Mutating a nanobody against glycine reductase

The target was glycine reductase from Bacillota.

Target sequence: MLLITNNEYFKDAIKRTDIKVEYIDIDYIGILKKARDLIHQNYRLVTHPLYGSVKPNETVFRSVILEKGDKFDTDSLMMIEECINTATKFMNISKPKRWPAEILDDFRVVDFDIISQTLDRILI

Starting nanobody, numbered sequentially along the chain: QVQLVESGGGLVQAGGSLRLSCAASGSILFIQDMGWYRQAPGKQRELVAAIKFLGRTKYADSVKGRFTISRGNAKNTVYLQMNSLSVEDTAVYYCAAVVVTAVPGSGPLSPTLYWGQGTQVTVSS

Backbone model:
């Protein structure tokens, strides 16, 4: 499985050999667009791209889990396009606040905990 | 707040067929994964079949080609068609679902694993 994230807490934190972590210093929408690029390279979504997150206009962190497939997955493309549209609509209503460093750290912890629990709970 | 209701278990002759169903109800935002586990007496619970996110299926090697998992029209229901049953398939079959629940006043948190109460499948020779 491939985890793409802008949350630096995932750097060197995942010890499982079946999970590759790719940290990317880009914004929330940028992570979703990177997931779309991977889907065009025959990756498929393992989880909902927006699931387990605080609203897109509150948190700045996004983590997406994918896996390599043998063919183009049109369902993953439809899902990621809807997620990009939804996240964009939330940000047009209200942009993320300029959070203090302590609050950004809380968002990093929450995102890390949710994704770690997801990796432990999904049916493999 | 989420319930899984299994049906379709029972007694069947070896070589016969049986169809299990499981319906999920409650405060469901969406279902991440849904499938079937089984536990024979004195053995550990094992995965039989699952429908993963966006419909990808997985089967235990022992059931490939004999069992088929499918999703109902309502999306919150899964079926297990079990063909060519043998005595080794005798077990309690448990529905399992990984569910993101709707929580009033907040967005989805983390997925939760729910279990059904189990349904007995007995294959006689």
């Amino acid at each position: 499985m491939l985890l793409i994230t802008n949350n630096e807490y995932f750097k060197d934190a995942i010890k499982r050999t079946d999970i590759k972590v790719e940290y990317i210093d880009i914004d929330y929408i940028g992570i979703l667009k990177k997931a779309r690029d991977l889907i065009h390279q025959n990756y498929r979504l393992v989880t909902h791209p927006l699931y387990g997150s605080v609203k897109p206009n509150e948190t700045v962190f996004r983590s997406v889990i994918l896996e390599k497939g043998d063919k183009f997955d049109t369902d993953s493309l439809m899902m990621i396009e809807e997620c990009i549209n939804t996240a964009t609509k939330f940000m047009n209503i209200s942009k993320p606040k300029r959070w203090p460093a302590e609050i950004l750290d809380d968002f990093r912890v929450v995102d890390f905990d949710i994704i770690s629990q997801t990796l432990d709970r999904i049916l493999i | 707040q989420v319930q899984l209701v299994e049906s379709g278990g029972g007694l069947v002759q070896a070589g016969g067929s049986l169809r299990l169903s499981c319906a999920a109800s409650g405060s469901i935002l969406f279902i991440q994964d849904m499938g079937w586990y089984r536990q024979a007496p004195g053995k550990q619970r094992e995965l039989v079949a699952a429908i993963k996110f966006l419909g990808r299926t997985k089967y235990a090697d022992s059931v490939k080609g004999r069992f088929t998992i499918s999703r109902g029209n309502a999306k919150n229901t899964v079926y297990l068609q079990m063909n060519s049953l043998s005595v080794e398939d005798t077990a309690v079959y448990y529905c399992a679902a990984v569910v993101v629940t709707a929580v009033p006043g907040s967005g989805p948190l983390s997925p939760t694993l729910y279990w059904g109460q189990g349904t007995q499948v007995t294959v006689s020779s």

All structures and binding outcomes here were computed by a predictive model, and none was measured.

The first variant was G55N+S110P+P111H. In the binder's CDR3, Pro111 lay against target Tyr51 and Thr118 and made a backbone hydrogen bond to Arg121. Binder Ser110 only grazed the target, and Gly55 in CDR2 had no steady contact. Introduced into this binder, the mutations were a predicted improvement for binding, and the variant became the working design. His111 kept the backbone bond and added a hydrogen bond to target Thr118. Binder Val98 gained contact with target Ile122, while positions 100 and 111 let go of target Tyr51. A polar partner for the threonine hydroxyl may have helped, though the three mutations were not separated.

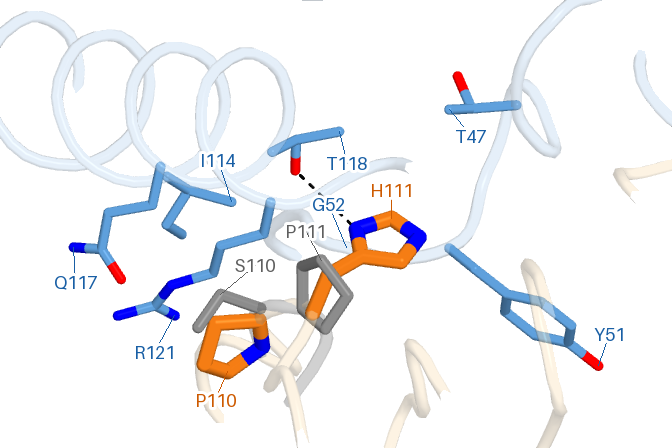
P111H and S110P near target Tyr51, Thr118 and Arg121, with old side chains gray, new ones orange and target residues blue. Throughout, dashed lines are the polar contacts of just the one model drawn; the description keeps to bonds found in a majority of the models.

Next came G35D+L109E+L113I. Binder Gly35 brushed target Leu123, Leu109 shared a backbone hydrogen bond with target Gly52, and Leu113 rested on target Arg121. Versus the working design, this variant was predicted to bind far worse. No reliable complex emerged, so its contacts were unknown. A carboxylate beside the hydrophobic Leu123 was one plausible cause.

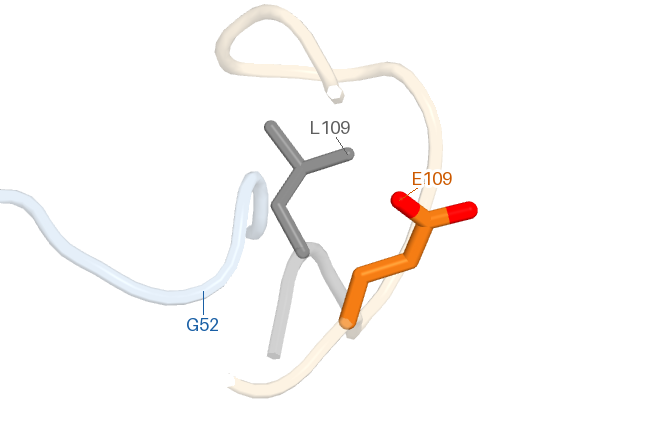
L109E beside target Gly52.

K52N+P110V changed two binder residues with only glancing contacts, Lys52 near target Glu67 and Leu123, and Pro110 near target Gly52 and Gln117. Introducing the pair lowered predicted binding. Binder Asn52 and Ala50 now met target Ile124, and Gln32 bonded to the backbone of target His48, but Val98 lost target Ile122. These contacts did not readily explain the decline.

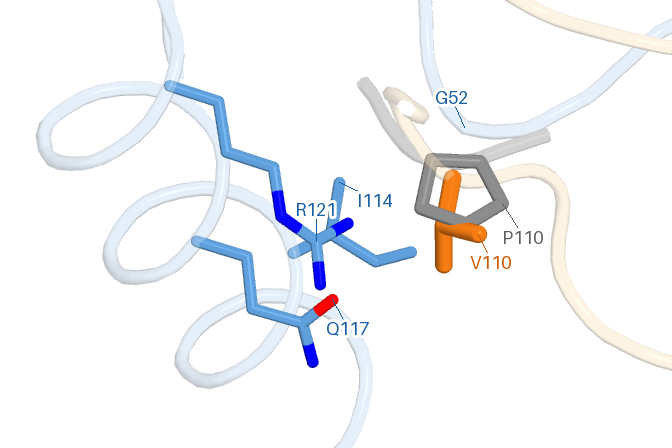
P110V with target Gly52, Ile114, Gln117 and Arg121.

D33N+P110H altered the same proline along with Asp33 in CDR1, which lay against target Leu123 and hydrogen-bonded to its backbone. Given these mutations, the binder was expected to bind far worse. The model could not place it with confidence. Asparagine has nearly the shape of aspartate but trades an acceptor oxygen for a donor group, which might have spoiled the backbone bond. His110 could also have contributed.

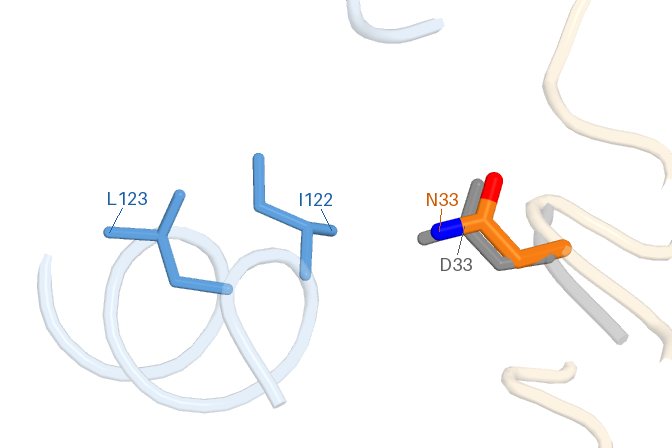
D33N beside target Ile122 and Leu123.

D33I+R56K+V100T followed. Besides Asp33, it replaced binder Arg56, which formed salt bridges with target Glu67 and Asp73, bonded to the Leu45 backbone and lay against Arg44 despite their like charges. Binder Val100 had no steady contact. The set was a large setback for predicted binding and gave no trustworthy pose. An isoleucine side chain cannot hydrogen-bond, and lysine reaches fewer partners at once than arginine, so either loss may have mattered.

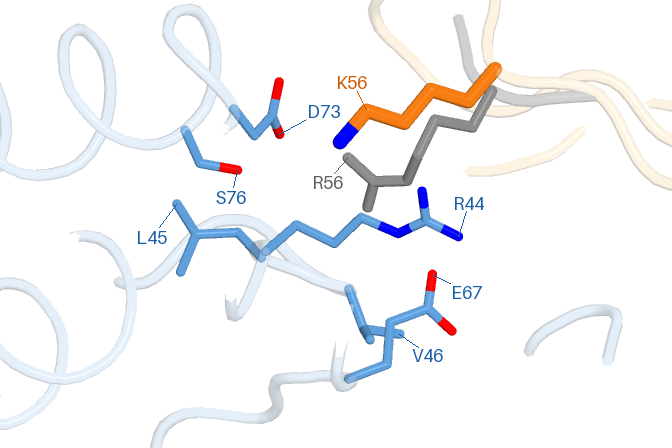
R56K, laid onto the earlier design's pose, among target Arg44, Leu45, Glu67 and Asp73.

Q32E was tried alone. Gln32 in CDR1 hydrogen-bonded to the backbone of target Val46 and sat against Thr47 and Ile122. Compared with the working design, the variant was modelled to bind far worse, with no dependable placement on the target. Glutamate is about the same size but lacks the amide donor, so it probably could not satisfy a backbone carbonyl, and its charge would be costly to bury.

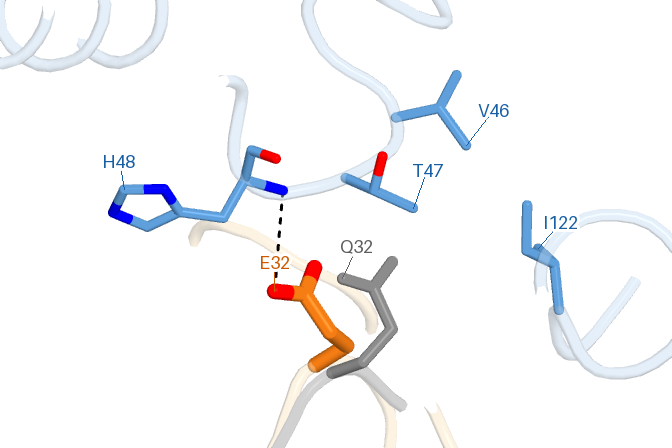
Q32E with target Val46, Thr47, His48 and Ile122.

F30L+I31V also fell in CDR1, where Phe30 leaned on target Tyr51 and Ile31 made no lasting contact. Introducing the pair raised predicted binding, and both mutations entered the working design. Leu30 touched target His48 as well as Tyr51, while Val31 still had no steady partner. In CDR3, Leu109 gained a backbone hydrogen bond with target Ser53. Leucine may have fitted the two target rings better, although an indirect effect of Val31 could not be excluded.

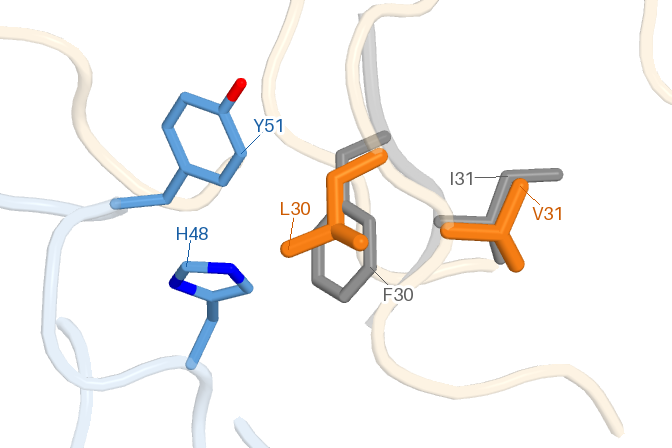
F30L and I31V near target His48 and Tyr51.

L30F+D33E restored phenylalanine beside those rings and lengthened the binder aspartate that held target Leu123. With these changes, the binder was expected to bind far worse. Phe30 touched both rings, and Glu33 kept the backbone bond and reached target Ile122. Binder Lys52 gained contact with target Ile124, but Lys58 lost its bond to that residue's backbone and Arg56 lost its salt bridge to target Glu67. The longer acid may have nudged CDR2 away from its partners, though its effect was not isolated.

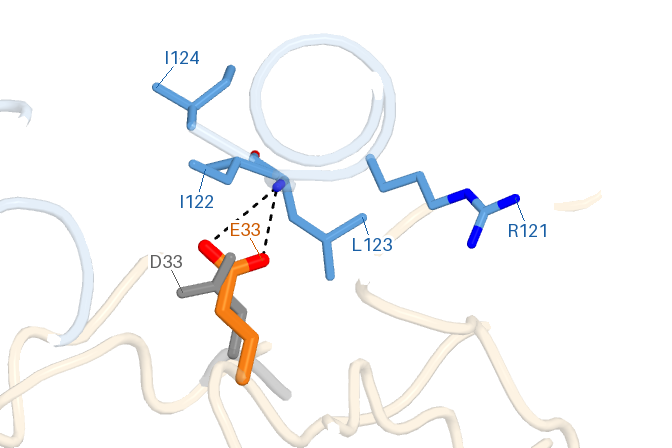
D33E beside target Arg121, Ile122, Leu123 and Ile124.

Q32E was then tried on the working design that carried Leu30 and Val31, where Gln32 still bonded to target Val46 and touched Thr47 and Ile122. In this binder, the mutation was a severe setback for predicted binding. Again the model settled on no convincing complex, which strengthened the inference that this site needed a neutral hydrogen-bond donor.

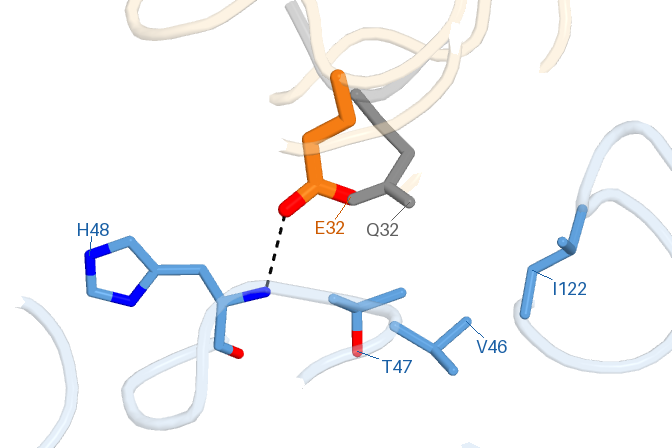
Q32E among target Val46, Thr47, His48 and Ile122.

G35I+K52F put hydrophobic side chains at binder Gly35, which skimmed target Leu123, and Lys52, which skimmed target Glu67, Leu123 and Ile124. Versus the working design, it was predicted to bind far worse. Its position on the target was too uncertain to read contacts from. The added bulk may have crowded the space occupied by the end of the target chain.

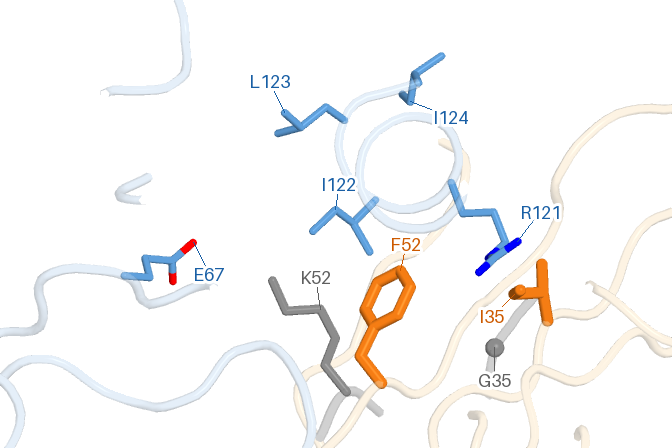
K52F and G35I near target Glu67, Leu123 and Ile124.

V103P+L109R+H111D lay wholly in CDR3. Val103 had no steady contact, while Leu109 rested on target Tyr51 and paired with the backbone of Gly52 and Ser53. His111 touched target Thr47 and bonded to Thr118 and Arg121. Introducing the three mutations sharply lowered computed binding. Asp111 kept the hydrogen bonds but lost Thr47, and Arg109 made no stable contact. Binder Pro108 also left target Ile114, and Phe53 left target Met79, although Lys52 gained a bond to the target Leu123 backbone. Release of the loop around position 109 was a likely contributor.

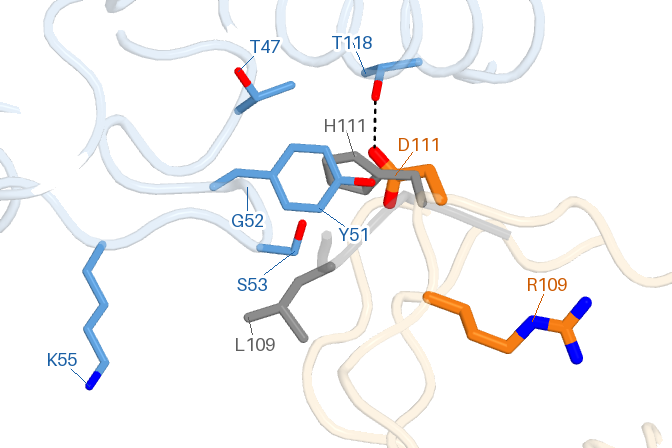
H111D and L109R with target Thr47, Tyr51, Gly52, Ser53 and Thr118.

P108L changed a CDR3 proline that sat against target Ile114. Given this mutation, the binder was expected to bind better, and it became the working design. Leu108 contacted target Val54 as well as Ile114, and binder Gly107 gained a backbone hydrogen bond with target Lys55. Leucine probably covered this hydrophobic patch more fully, and removing the proline ring may have let the loop extend its backbone pairing.

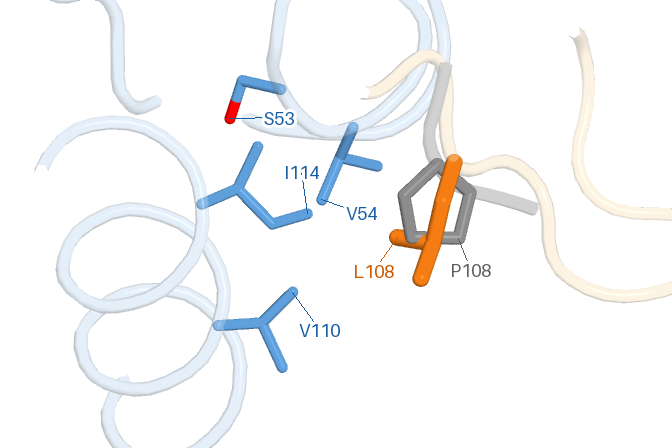
P108L among target Ser53, Val54, Val110 and Ile114.

H111D was next tested by itself, replacing the histidine that touched target Thr47 and bonded to Thr118 and Arg121. The mutation was a large setback for modelled binding. Asp111 retained only the backbone bond to Arg121. Binder Leu30 lost target His48 and Tyr51, and Gln32 lost target Ile122, while Lys52 again bonded to the target Leu123 backbone. Both Asp111 variants lost Thr47 and fared badly whether or not the Thr118 bond survived, suggesting that the ring's bulk or its lack of negative charge mattered beyond hydrogen bonding.

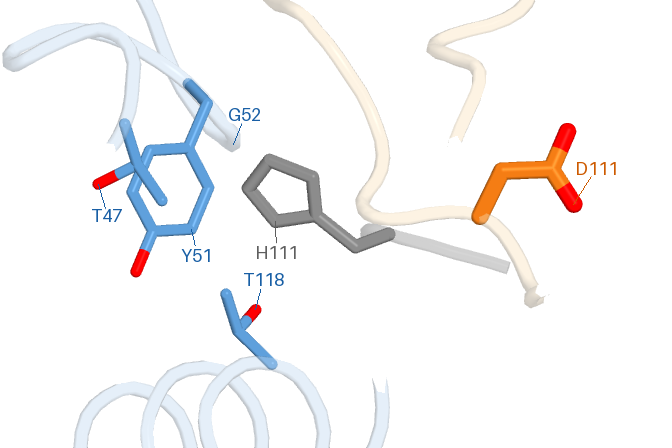
H111D with target Thr47, Tyr51, Gly52 and Thr118.

G35V+P110F enlarged binder Gly35, in faint contact with target Leu123, and Pro110, in faint contact with target Gly52 and Ile114. Against the working design, it was predicted to bind far worse. Val35 only grazed target Ile124, and Phe110 found no steady partner. Binder Leu108 and His111 gained contacts with target Ser53 and Tyr51, respectively, but Leu30 lost Tyr51 and Gln32 lost both its bond to target Val46 and its contact with Ile122. Either substitution might have shifted CDR1 out of place.

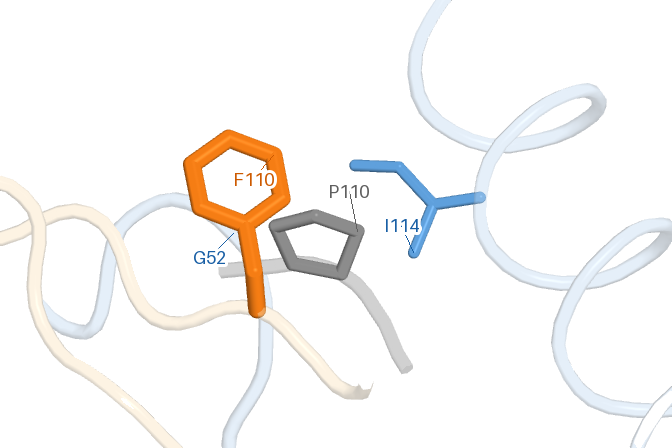
P110F near target Gly52 and Ile114.

G107K added a side chain to the CDR3 glycine that paired with the backbone of target Lys55. Introducing it left predicted binding about the same, and the working design kept glycine. Lys107 preserved the backbone bond and formed a salt bridge with target Glu58. The cost of desolvating and ordering a flexible lysine may have offset that attraction.

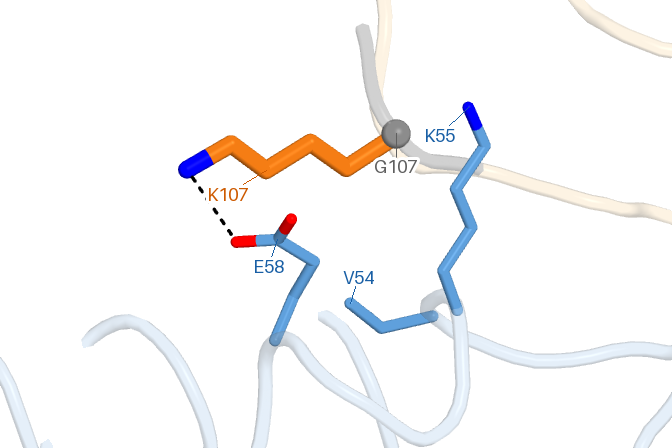
G107K beside target Val54, Lys55 and Glu58.

L30W replaced the binder leucine lying against target His48 and Tyr51. With tryptophan there, the binder was expected to bind worse. Trp30 kept His48 but lost Tyr51, so the indole was perhaps too large to sit against both.

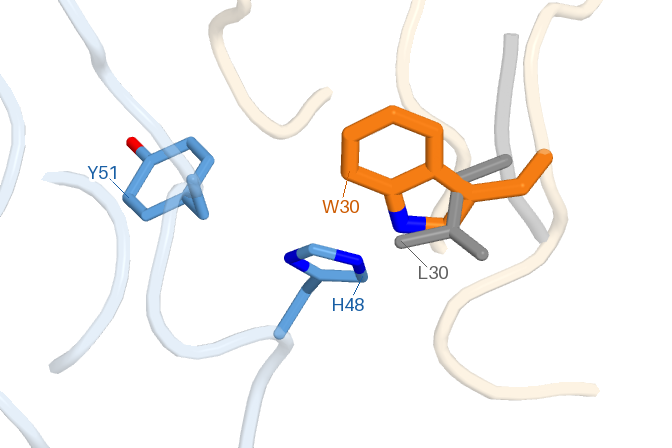
L30W with target His48 and Tyr51.

The best design overall carried F30L+I31V+G55N+P108L+S110P+P111H. It was predicted to bind far better than the starting nanobody, with a confidently modelled interface.

Final sequence: QVQLVESGGGLVQAGGSLRLSCAASGSILLVQDMGWYRQAPGKQRELVAAIKFLNRTKYADSVKGRFTISRGNAKNTVYLQMNSLSVEDTAVYYCAAVVVTAVPGSGLLPHTLYWGQGTQVTVSS

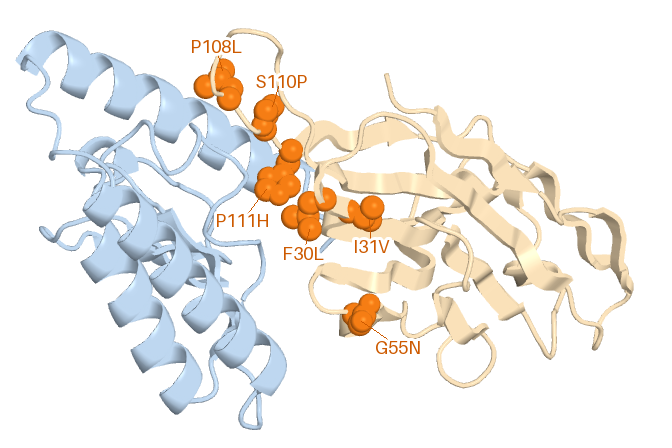
The whole final complex, with the target pale blue, the binder pale orange and side chains that differ from the start as orange spheres.

The predictions favored a binder that hydrogen-bonded to the target's backbone and surrounded those bonds with well-sized hydrophobic groups. In CDR1, that meant the neutral amide of Gln32 for target Val46, the short acid Asp33 for target Leu123, and a medium-sized Leu30 against target His48 and Tyr51. In CDR2, Arg56 paired with target Glu67. Binder Phe53 covered target Leu45 through His48 and Met79, Leu54 met target Asp75 and Ser76, Lys58 held target Ile124, and Tyr37 and Val98 flanked target Leu123, though these five were never varied. In CDR3, the predictions favored backbone pairing through positions 107 and 109, leucine at 108 for target Val54 and Ile114, leucine at 109 for target Tyr51, and histidine at 111 for target Thr47 and Thr118.

The clearest things to avoid were glutamate at binder position 32, aspartate at 111 and, less severely, tryptophan at 30. Variants that replaced binder Asp33, Gly35, Lys52, Arg56, Leu109 or Pro110 also had poorer predicted binding, but each carried several mutations, so those warnings were less certain. An added salt bridge from position 107 brought no clear predicted gain.